# Shaping a minibinder for a bacterial quinone oxidoreductase

The surface this binder covers is a patchwork of loops, strands and helices, with positively charged side chains in one area and hydrophobic ones in another. It belongs to a bacterial FMN-dependent NADH:quinone oxidoreductase. None of the binders here has been made or assayed, so every structure and outcome is a computed prediction.

Target sequence: MKLLYVKGSPRGDRARTAKVAAAFLDAYREKHPHAEIEELDLWQAALPEFDGDRAAAKLSFFGDDAMNGAQKTAWDEIVEITSHFKNADDFLFTVPMWNNGIPYRLKLYIDIISQPGLTFGFEPTKGAFGLLKNKRATAIYSSGIYARGMPKSFGTDHHSTFFNDWLDFIGIEDVSSVRYQPNMLTDDPEGVLREAIDAAKAAAIR

Starting minibinder, 74 residues: MSQFSPAEARRIVRQFAPVLGYLGVELEDATDEELDRLAVLFLQGITNDNGDEADLNEWHAIVRRAQARRRARQ

Folding the sequences together gives this model.
Amino acid sequence: MKLLYVKGSPRGDRARTAKVAAAFLDAYREKHPHAEIEELDLWQAALPEFDGDRAAAKLSFFGDDAMNGAQKTAWDEIVEITSHFKNADDFLFTVPMWNNGIPYRLKLYIDIISQPGLTFGFEPTKGAFGLLKNKRATAIYSSGIYARGMPKSFGTDHHSTFFNDWLDFIGIEDVSSVRYQPNMLTDDPEGVLREAIDAAKAAAIR
Amino acid sequence: MSQFSPAEARRIVRQFAPVLGYLGVELEDATDEELDRLAVLFLQGITNDNGDEADLNEWHAIVRRAQARRRARQ
């Protein structure tokens, strides 16, 4: 069993979500003492830009060996990163809110690994469907100001709605959401953290 | 982060006085330096949750000091 811990925050171990993620990992190691746990810091990882060469490589995928050297190198990187993702059985994601959405490096990672025939398929009468099976994920969502039930002027949740929908899109249906929000606009910051930690531990042992 | 002068930062915090009221404090309950710091920390929180845990701890420490000063004035 392999867990991939994907760090969406640029702050690494100093991130506001780090204690919540650590609580998940501690409970997960107790539950699964033989599991392999790999950390992926999206801000340290060598992620290819999804530039014109990568877009061209994807478009020429239909049996075209005419890719130039840069396009082929770009495609090989995409396939390698996608295979690395698919090799994990469980996922832990930290997903801080950025402008109501997700951090751009996390979106880049999504765009790299969301590949037809590898993570999703398409049927004319049914549309898109996920190819991943027997995988599960836990996503830790954080925000300083936004929280459920707040007026729209305090933010709109496009990070958990988008990210959960994407997980479903690639076939990951067993998803647990942990909320560490709001972590600034609260008169009980220790309580908000406690609730997030408790939810993370519960998610880890499920 | 340091794109704002102290005067600019204070003007921004004054626009967010209702947010401080949400936490039970007024602008006068914080020092000028604390207000400058609150402005930076608030702007981080309103758009992106990409700050450190230490920045979060600083935010709550400033708010708690302001709460204590307000109680002492009442």
């Amino acid at each position: 069993m392999k867990l991939l811990y994907v760090k969406g925050s640029p702050r690494g171990d100093r991130a506001r979500t780090a204690k919540v993620a650590a609580a998940f990992l501690d409970a997960y190691r107790e539950k699964h003492p033989h599991a392999e746990i790999e950390e992926l810091d999206l801000w340290q990882a060598a992620l290819p830009e999804f530039d014109g060469d990568r877009a061209a490589a994807k478009l020429s995928f239909f049996g075209d060996d005419a890719m130039n050297g840069a396009q082929k190198t770009a495609w090989d990187e995409i396939v390698e990163i996608t295979s690395h993702f698919k090799n994990a059985d469980d996922f832990l994601f930290t997903v801080p809110m950025w402008n109501n959405g997700i951090p751009y490096r996390l979106k880049l990672y999504i765009d790299i690994i969301s590949q037809p025939g590898l993570t999703f398929g398409f049927e004319p009468t049914k549309g898109a469907f996920g190819l991943l099976k027997n995988k599960r994920a836990t996503a830790i969502y954080s925000s300083g100001i936004y929280a459920r039930g707040m007026p729209k002027s305090f933010g709109t949740d496009h990070h958990s709605t988008f990210f959960n929908d994407w997980l479903d899109f690639i076939g990951i249906e067993d998803v647990s959401s942990v909320r560490y929000q709001p972590n600034m606009l609260t008169d009980d910051p220790e309580g908000v953290l406690r609730e997030a930690i408790d939810a993370a531990k519960a998610a880890a042992i499920r | 982060m340091s794109q704002f002068s102290p005067a600019e930062a204070r003007r921004i915090v004054r626009q967010f006085a209702p947010v401080l009221g949400y936490l039970g404090v007024e602008l006068e309950d914080a020092t000028d330096e604390e207000l400058d710091r609150l402005a930076v920390l608030f702007l981080q929180g309103i758009t992106n949750d990409n700050g450190d845990e230490a920045d979060l701890n600083e935010w709550h420490a400033i708010v708690r000091r302001a709460q204590a000063r307000r109680r002492a004035r009442q």

Each step applies one or more changes to the best design so far, called the incumbent.

## Step 1

Q: What does N48L+G51L do in the binder loop leading into helix 3?

A: It gives a better predicted binder, and both changes are kept. Leu48 gives up the asparagine's hydrogen bonds to target Asn99 but still rests on target Trp98. Leu51 reaches target Met184, whereas the glycine only grazed the surface. Added hydrophobic contact plausibly outweighs the losses, which include binder Asp49's salt bridge to target Arg16, though neither leucine can be credited alone.

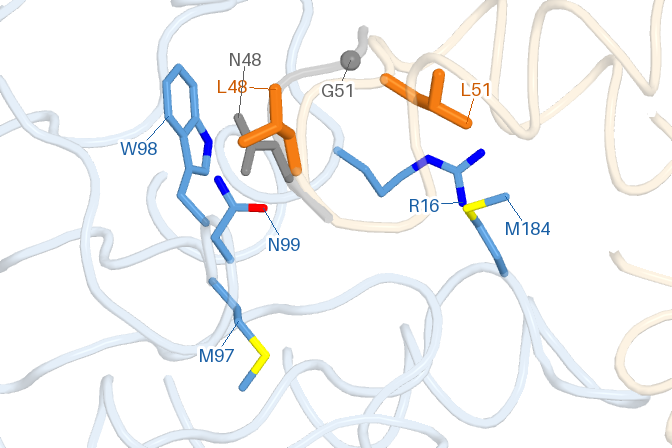
N48L+G51L, with old side chains in gray, new ones in orange, and target Arg16, Met97, Trp98, Asn99 and Met184 in blue. These views use one predicted model apiece and draw its polar contacts as dashes; the discussion ignores those that don't recur across predictions.

## Step 2

Q: How does I46K+N50W+L56D, spanning that loop and helix 3, fare?

A: The variant is far less likely to bind, by the model, and is discarded. It has no reliable placement on the target, so only the old contacts offer clues. Binder Ile46 lies against target Ile145, and binder Leu56 against target Arg16, Asn183 and Met184. Charges may be costly in these spots, and tryptophan may crowd the loop near target Arg11.

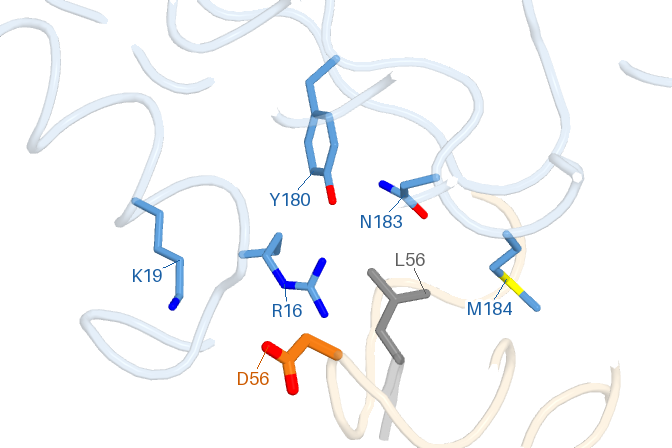
L56D laid onto the earlier design's pose, beside target Arg16, Lys19, Tyr180, Asn183 and Met184.

## Step 3

Q: What happens with L56A alone?

A: This is a much poorer predicted binder, so Leu56 stays. Alanine still touches target Arg16 but falls short of Asn183 and Met184, and binder Glu53 loses its salt bridge to target Arg16. Leucine's bulk appears to fill a space and support the polar contacts around it.

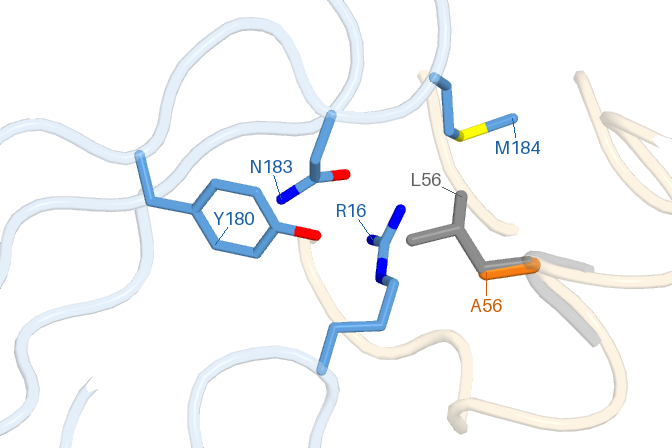
L56A with target Arg16, Tyr180, Asn183 and Met184.

## Step 4

Q: What comes of P18Y in helix 1?

A: By the model, the design is more likely to bind, and it becomes the incumbent. Proline had no lasting contact with the target, while tyrosine lies against target Phe154, which binder Tyr22 now also meets. Binder Val19 shifts from target Leu185 to Ile145. The ring seems to extend the interface over a hydrophobic patch, and removing proline may also steady the helix.

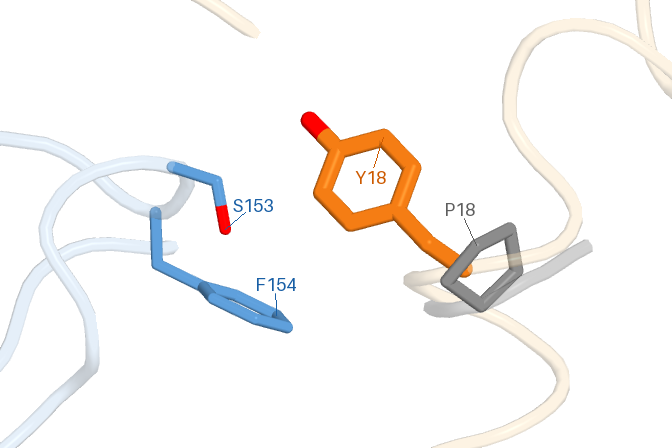
P18Y beside target Ser153 and Phe154.

## Step 5

Q: Where does L51G+D52R+N57T, in the loop and helix 3, lead?

A: It leads to a far poorer predicted binder, which is dropped. No dependable bound arrangement emerges. In the incumbent, Leu51 touches target Met184, Asp52 forms a salt bridge with target Arg14, and Asn57 hydrogen-bonds to target Arg16. Repulsion between the new arginine and target Arg11 and Arg14 is a reasonable suspect, but the other changes may contribute.

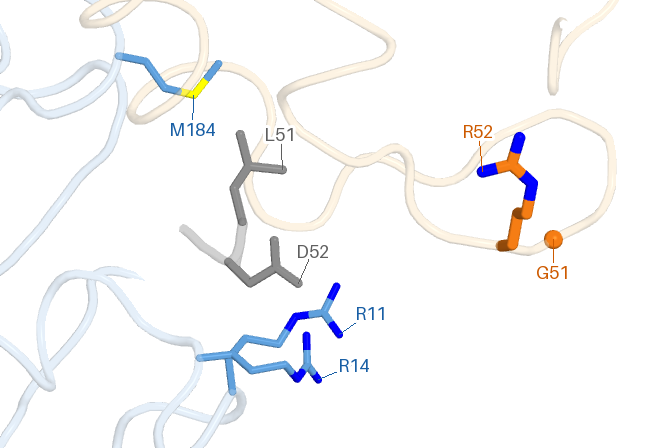
L51G+D52R laid onto the earlier design's pose, near target Arg11, Arg14 and Met184.

## Step 6

Q: What is the effect of reversing a charge in helix 1 with R10E?

A: The model makes this design much less likely to bind, and Arg10 is retained. Neither side chain holds a contact with the target, yet binder Val19 and Ile46 both lose touch with target Ile145. Arg10 may help organize the binder's own fold, although the contacts do not show how.

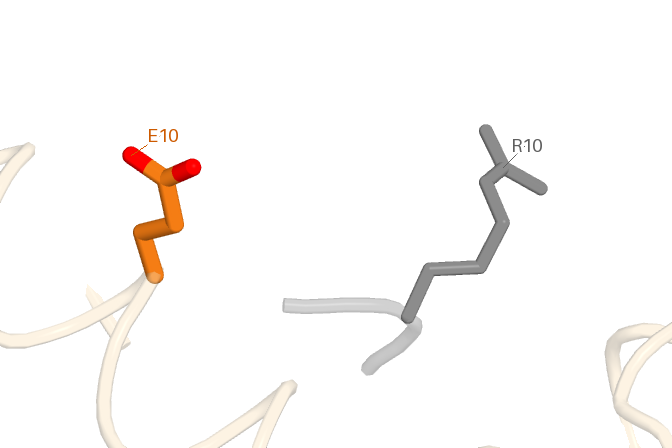
R10E, with the old binder laid onto the new pose and no target residue close enough to draw.

## Step 7

Q: And S2R, near the binder's amino terminus?

A: The variant is about as likely to bind, by the model, so the incumbent stands. Neither serine nor arginine engages the target from here, which fits the lack of effect.

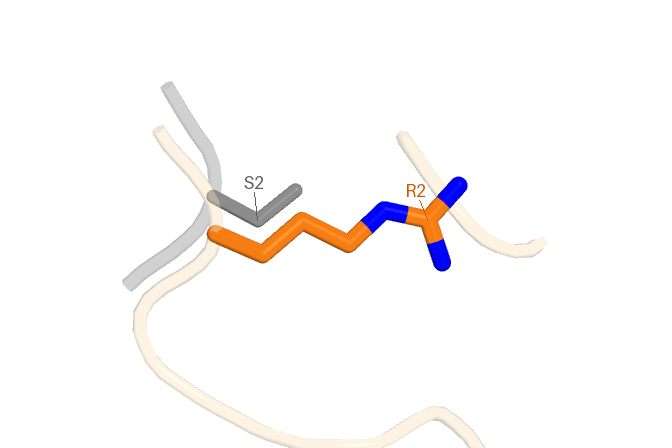
S2R, with no target residue near enough to show.

## Step 8

Q: How does the loop take I46M?

A: The result is a much poorer predicted binder, and Ile46 remains. Methionine still touches target Ile145, and binder Asp49 even gains a hydrogen bond to the backbone of target Ser143, so the contacts do not explain the drop. Perhaps isoleucine's branch next to the backbone constrains the loop in a way flexible methionine cannot.

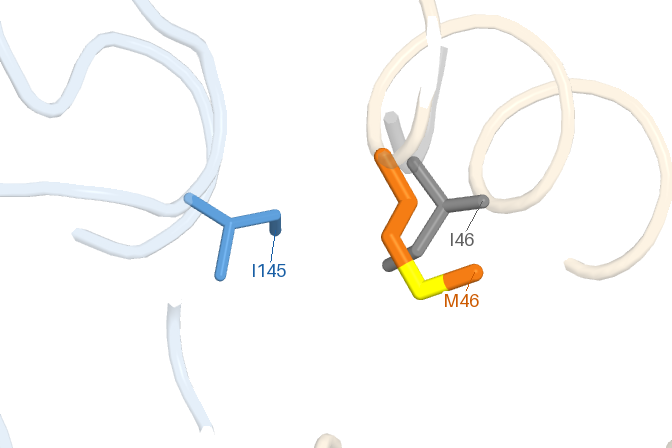
I46M next to target Ile145.

## Step 9

Q: What does Y22R+A30V+W59Y do, across helix 1, a loop and helix 3?

A: A better predicted binder emerges, and all three changes carry forward. Arg22 covers target Met150, Phe154 and Leu185 as tyrosine did, probably using its long hydrocarbon stem. Tyr59 preserves tryptophan's packing against target Met184 and its hydrogen bond to that residue's backbone. Val30 has no regular target partner.

The new contacts arise elsewhere: binder Phe42 meets target Met184, and binder Asn50 adds a hydrogen bond to target Arg11. This suggests a subtle adjustment of fit that cannot be assigned to any one change.

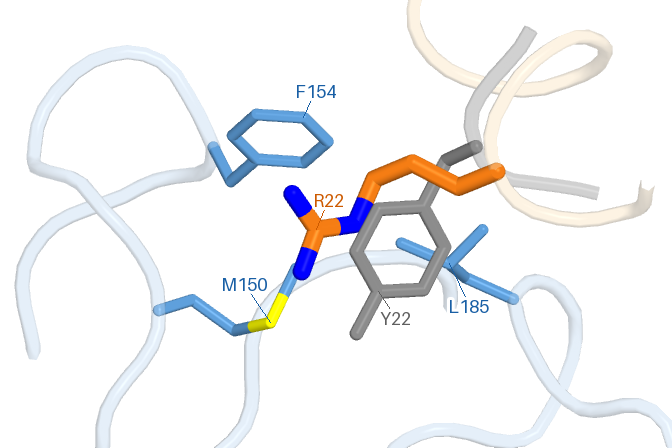
Y22R with target Met150, Phe154 and Leu185.

## Step 10

Q: How does Y18F+L51E+D52E compare with the incumbent?

A: It is far less likely to bind, by the model, and is set aside. Phe18 keeps the contact with target Phe154, and Glu52 forms salt bridges with target Arg11 and Arg14. Glu51 leaves target Met184, touching Ala15 and hydrogen-bonding to Ser9 and the Arg16 backbone instead, while binder Asn50 loses a hydrogen bond to target Arg11. The new polar contacts may not repay the lost packing and the cost of stripping water from a charge.

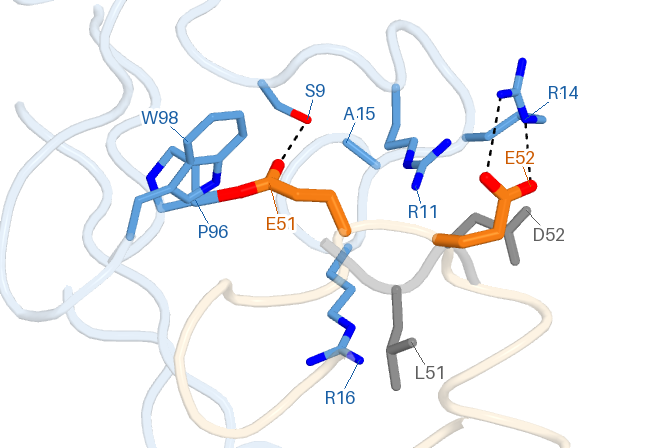
L51E+D52E among target Ser9, Arg11, Arg14, Ala15 and Arg16.

## Step 11

Q: What follows from L43P in helix 2?

A: The design is a poorer predicted binder, so Leu43 is kept. Neither residue makes a sustained target contact, but proline tends to distort helices. That could explain why binder Arg22 slips off target Met150 and binder Leu51 off target Met184, even as new packing appears at target Leu185 and Asn99.

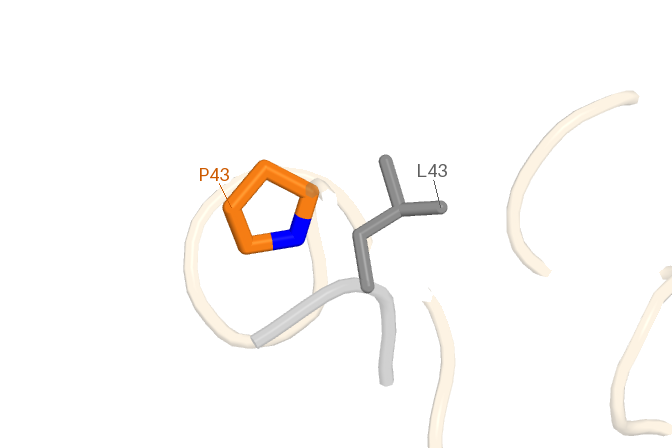
L43P, with the old binder laid onto the new pose and no target residue within drawing range.

## Step 12

Q: What about D49V+D52S+Y59E, in the loop and helix 3?

A: By the model, this variant is much less likely to bind, and the incumbent holds. Val49 keeps the backbone hydrogen bond to target Met97 but cannot reproduce aspartate's bonds to target Ser142 and Asn183. Ser52 loses the salt bridge to target Arg14. Glu59 bonds to the backbone of target Leu185 in place of Met184, and helix 1 rearranges its contacts. Losing both aspartates is a likely cause, though neither is tested alone.

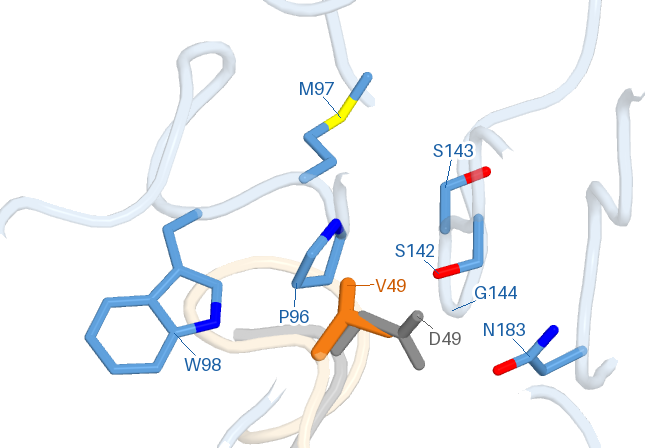
D49V with target Pro96, Met97, Trp98, Ser142, Ser143 and Asn183.

## Step 13

Q: What results from R22A+E53L, in helices 1 and 3?

A: The pair makes a far poorer predicted binder and is not adopted. Ala22 loses target Met150 and Phe154 and only brushes Leu185. Leu53 retains the backbone hydrogen bond to target Arg14 but cannot form glutamate's salt bridges with target Arg16 and Lys19. Lost packing, lost charge pairing or both could be responsible.

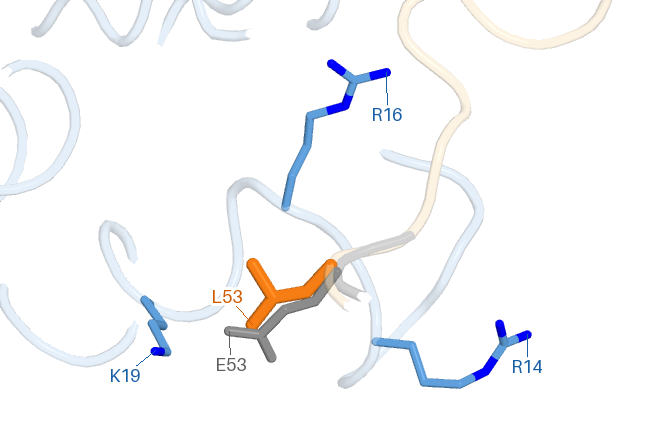
E53L beside target Arg14, Arg16 and Lys19.

## Step 14

Q: How does the design respond to L51M+N57Q+Y59F?

A: It becomes much less likely to bind, by the model, so none of these is kept. Met51 still reaches target Met184 and adds contact with Arg16. However, Gln57 loses asparagine's hydrogen bond to target Arg16, and Phe59 lacks the hydroxyl that bonded to the target's Met184 backbone. Binder Asp49 and Glu53 also lose polar links, to target Asn183 and Arg16 respectively. Together, these mild-looking changes seem to unravel a polar network.

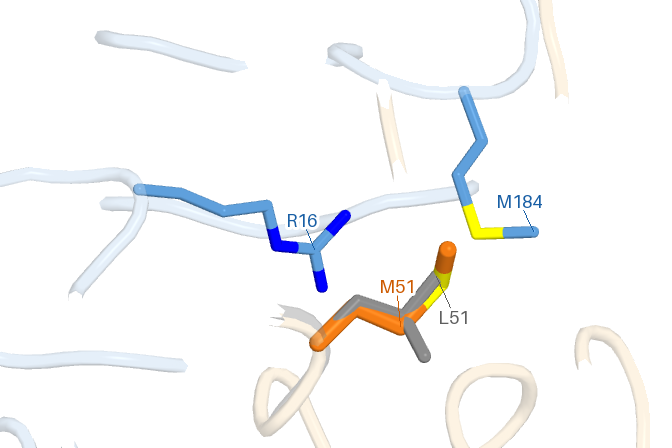
L51M with target Arg16 and Met184.

## Step 15

Q: What does I46V do in the loop?

A: It yields neither a better nor a poorer predicted binder, and Ile46 stays. Valine maintains the contact with target Ile145. Like isoleucine, and unlike the methionine of step 8, it branches next to the backbone, supporting the idea that this shape matters here.

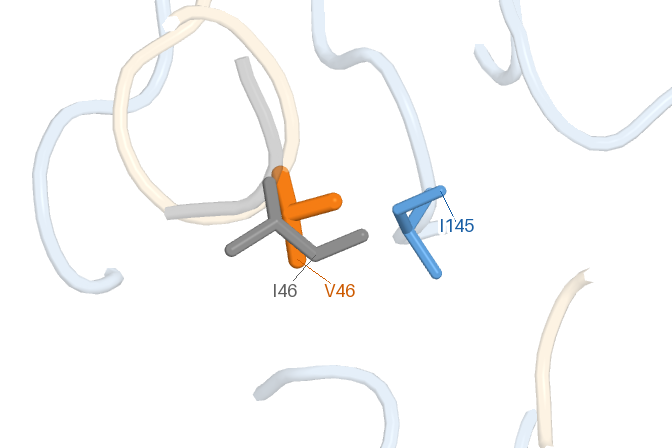
I46V beside target Ile145.

## Step 16

Q: How does G21D in helix 1 turn out?

A: By the model, it is about as likely to bind as the incumbent, which is retained. Neither glycine nor aspartate settles against the target, so the added charge presumably remains in water.

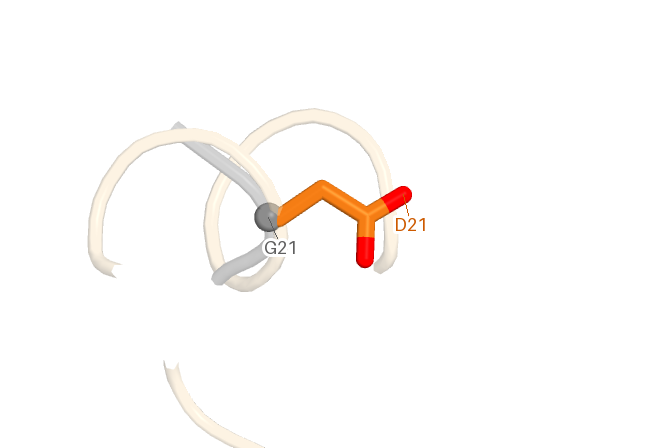
G21D, with no target residue close enough to appear.

## The resulting design

The best design is the one from step 9, carrying P18Y+Y22R+A30V+N48L+G51L+W59Y. It is a far better predicted binder than the start, and its interface is modelled with confidence.

Final sequence: MSQFSPAEARRIVRQFAYVLGRLGVELEDVTDEELDRLAVLFLQGITLDNLDEADLNEYHAIVRRAQARRRARQ

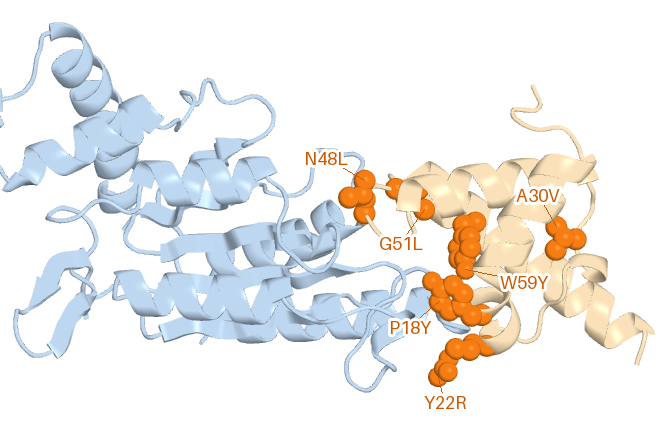
The whole final complex, with the target in pale blue, the binder in pale orange and side chains that differ from the start as orange spheres.

## What this target wants from a binder

The predictions favor acidic side chains at specific sites. Binder Asp52 and Glu53 pair with the target's basic patch of Arg14, Arg16 and Lys19, while binder Asp49 hydrogen-bonds to target Ser142 and Asn183. Binder Asn50 and Asn57 add bonds to target Arg11 and Arg16. The evidence for these positions comes from combined changes, so their individual weights are uncertain.

Around target Met184, the predictions favor hydrophobic bulk: most clearly binder Leu56, along with Leu51 and a ring at position 59 that can donate a hydrogen bond. Elsewhere they favor an aromatic at binder position 18 against target Phe154, a long side chain at 22 across target Met150, Phe154 and Leu185, isoleucine or valine at 46 against target Ile145, and leucine at 48 on target Trp98.

The predictions argue against shrinking binder Leu56, placing methionine at 46, and combinations that remove the interface acids or put charges at 46, 51 or 56. Positions away from the interface need care too: S2R and G21D are tolerated, but R10E and L43P lower predicted binding without any lasting target contact of their own.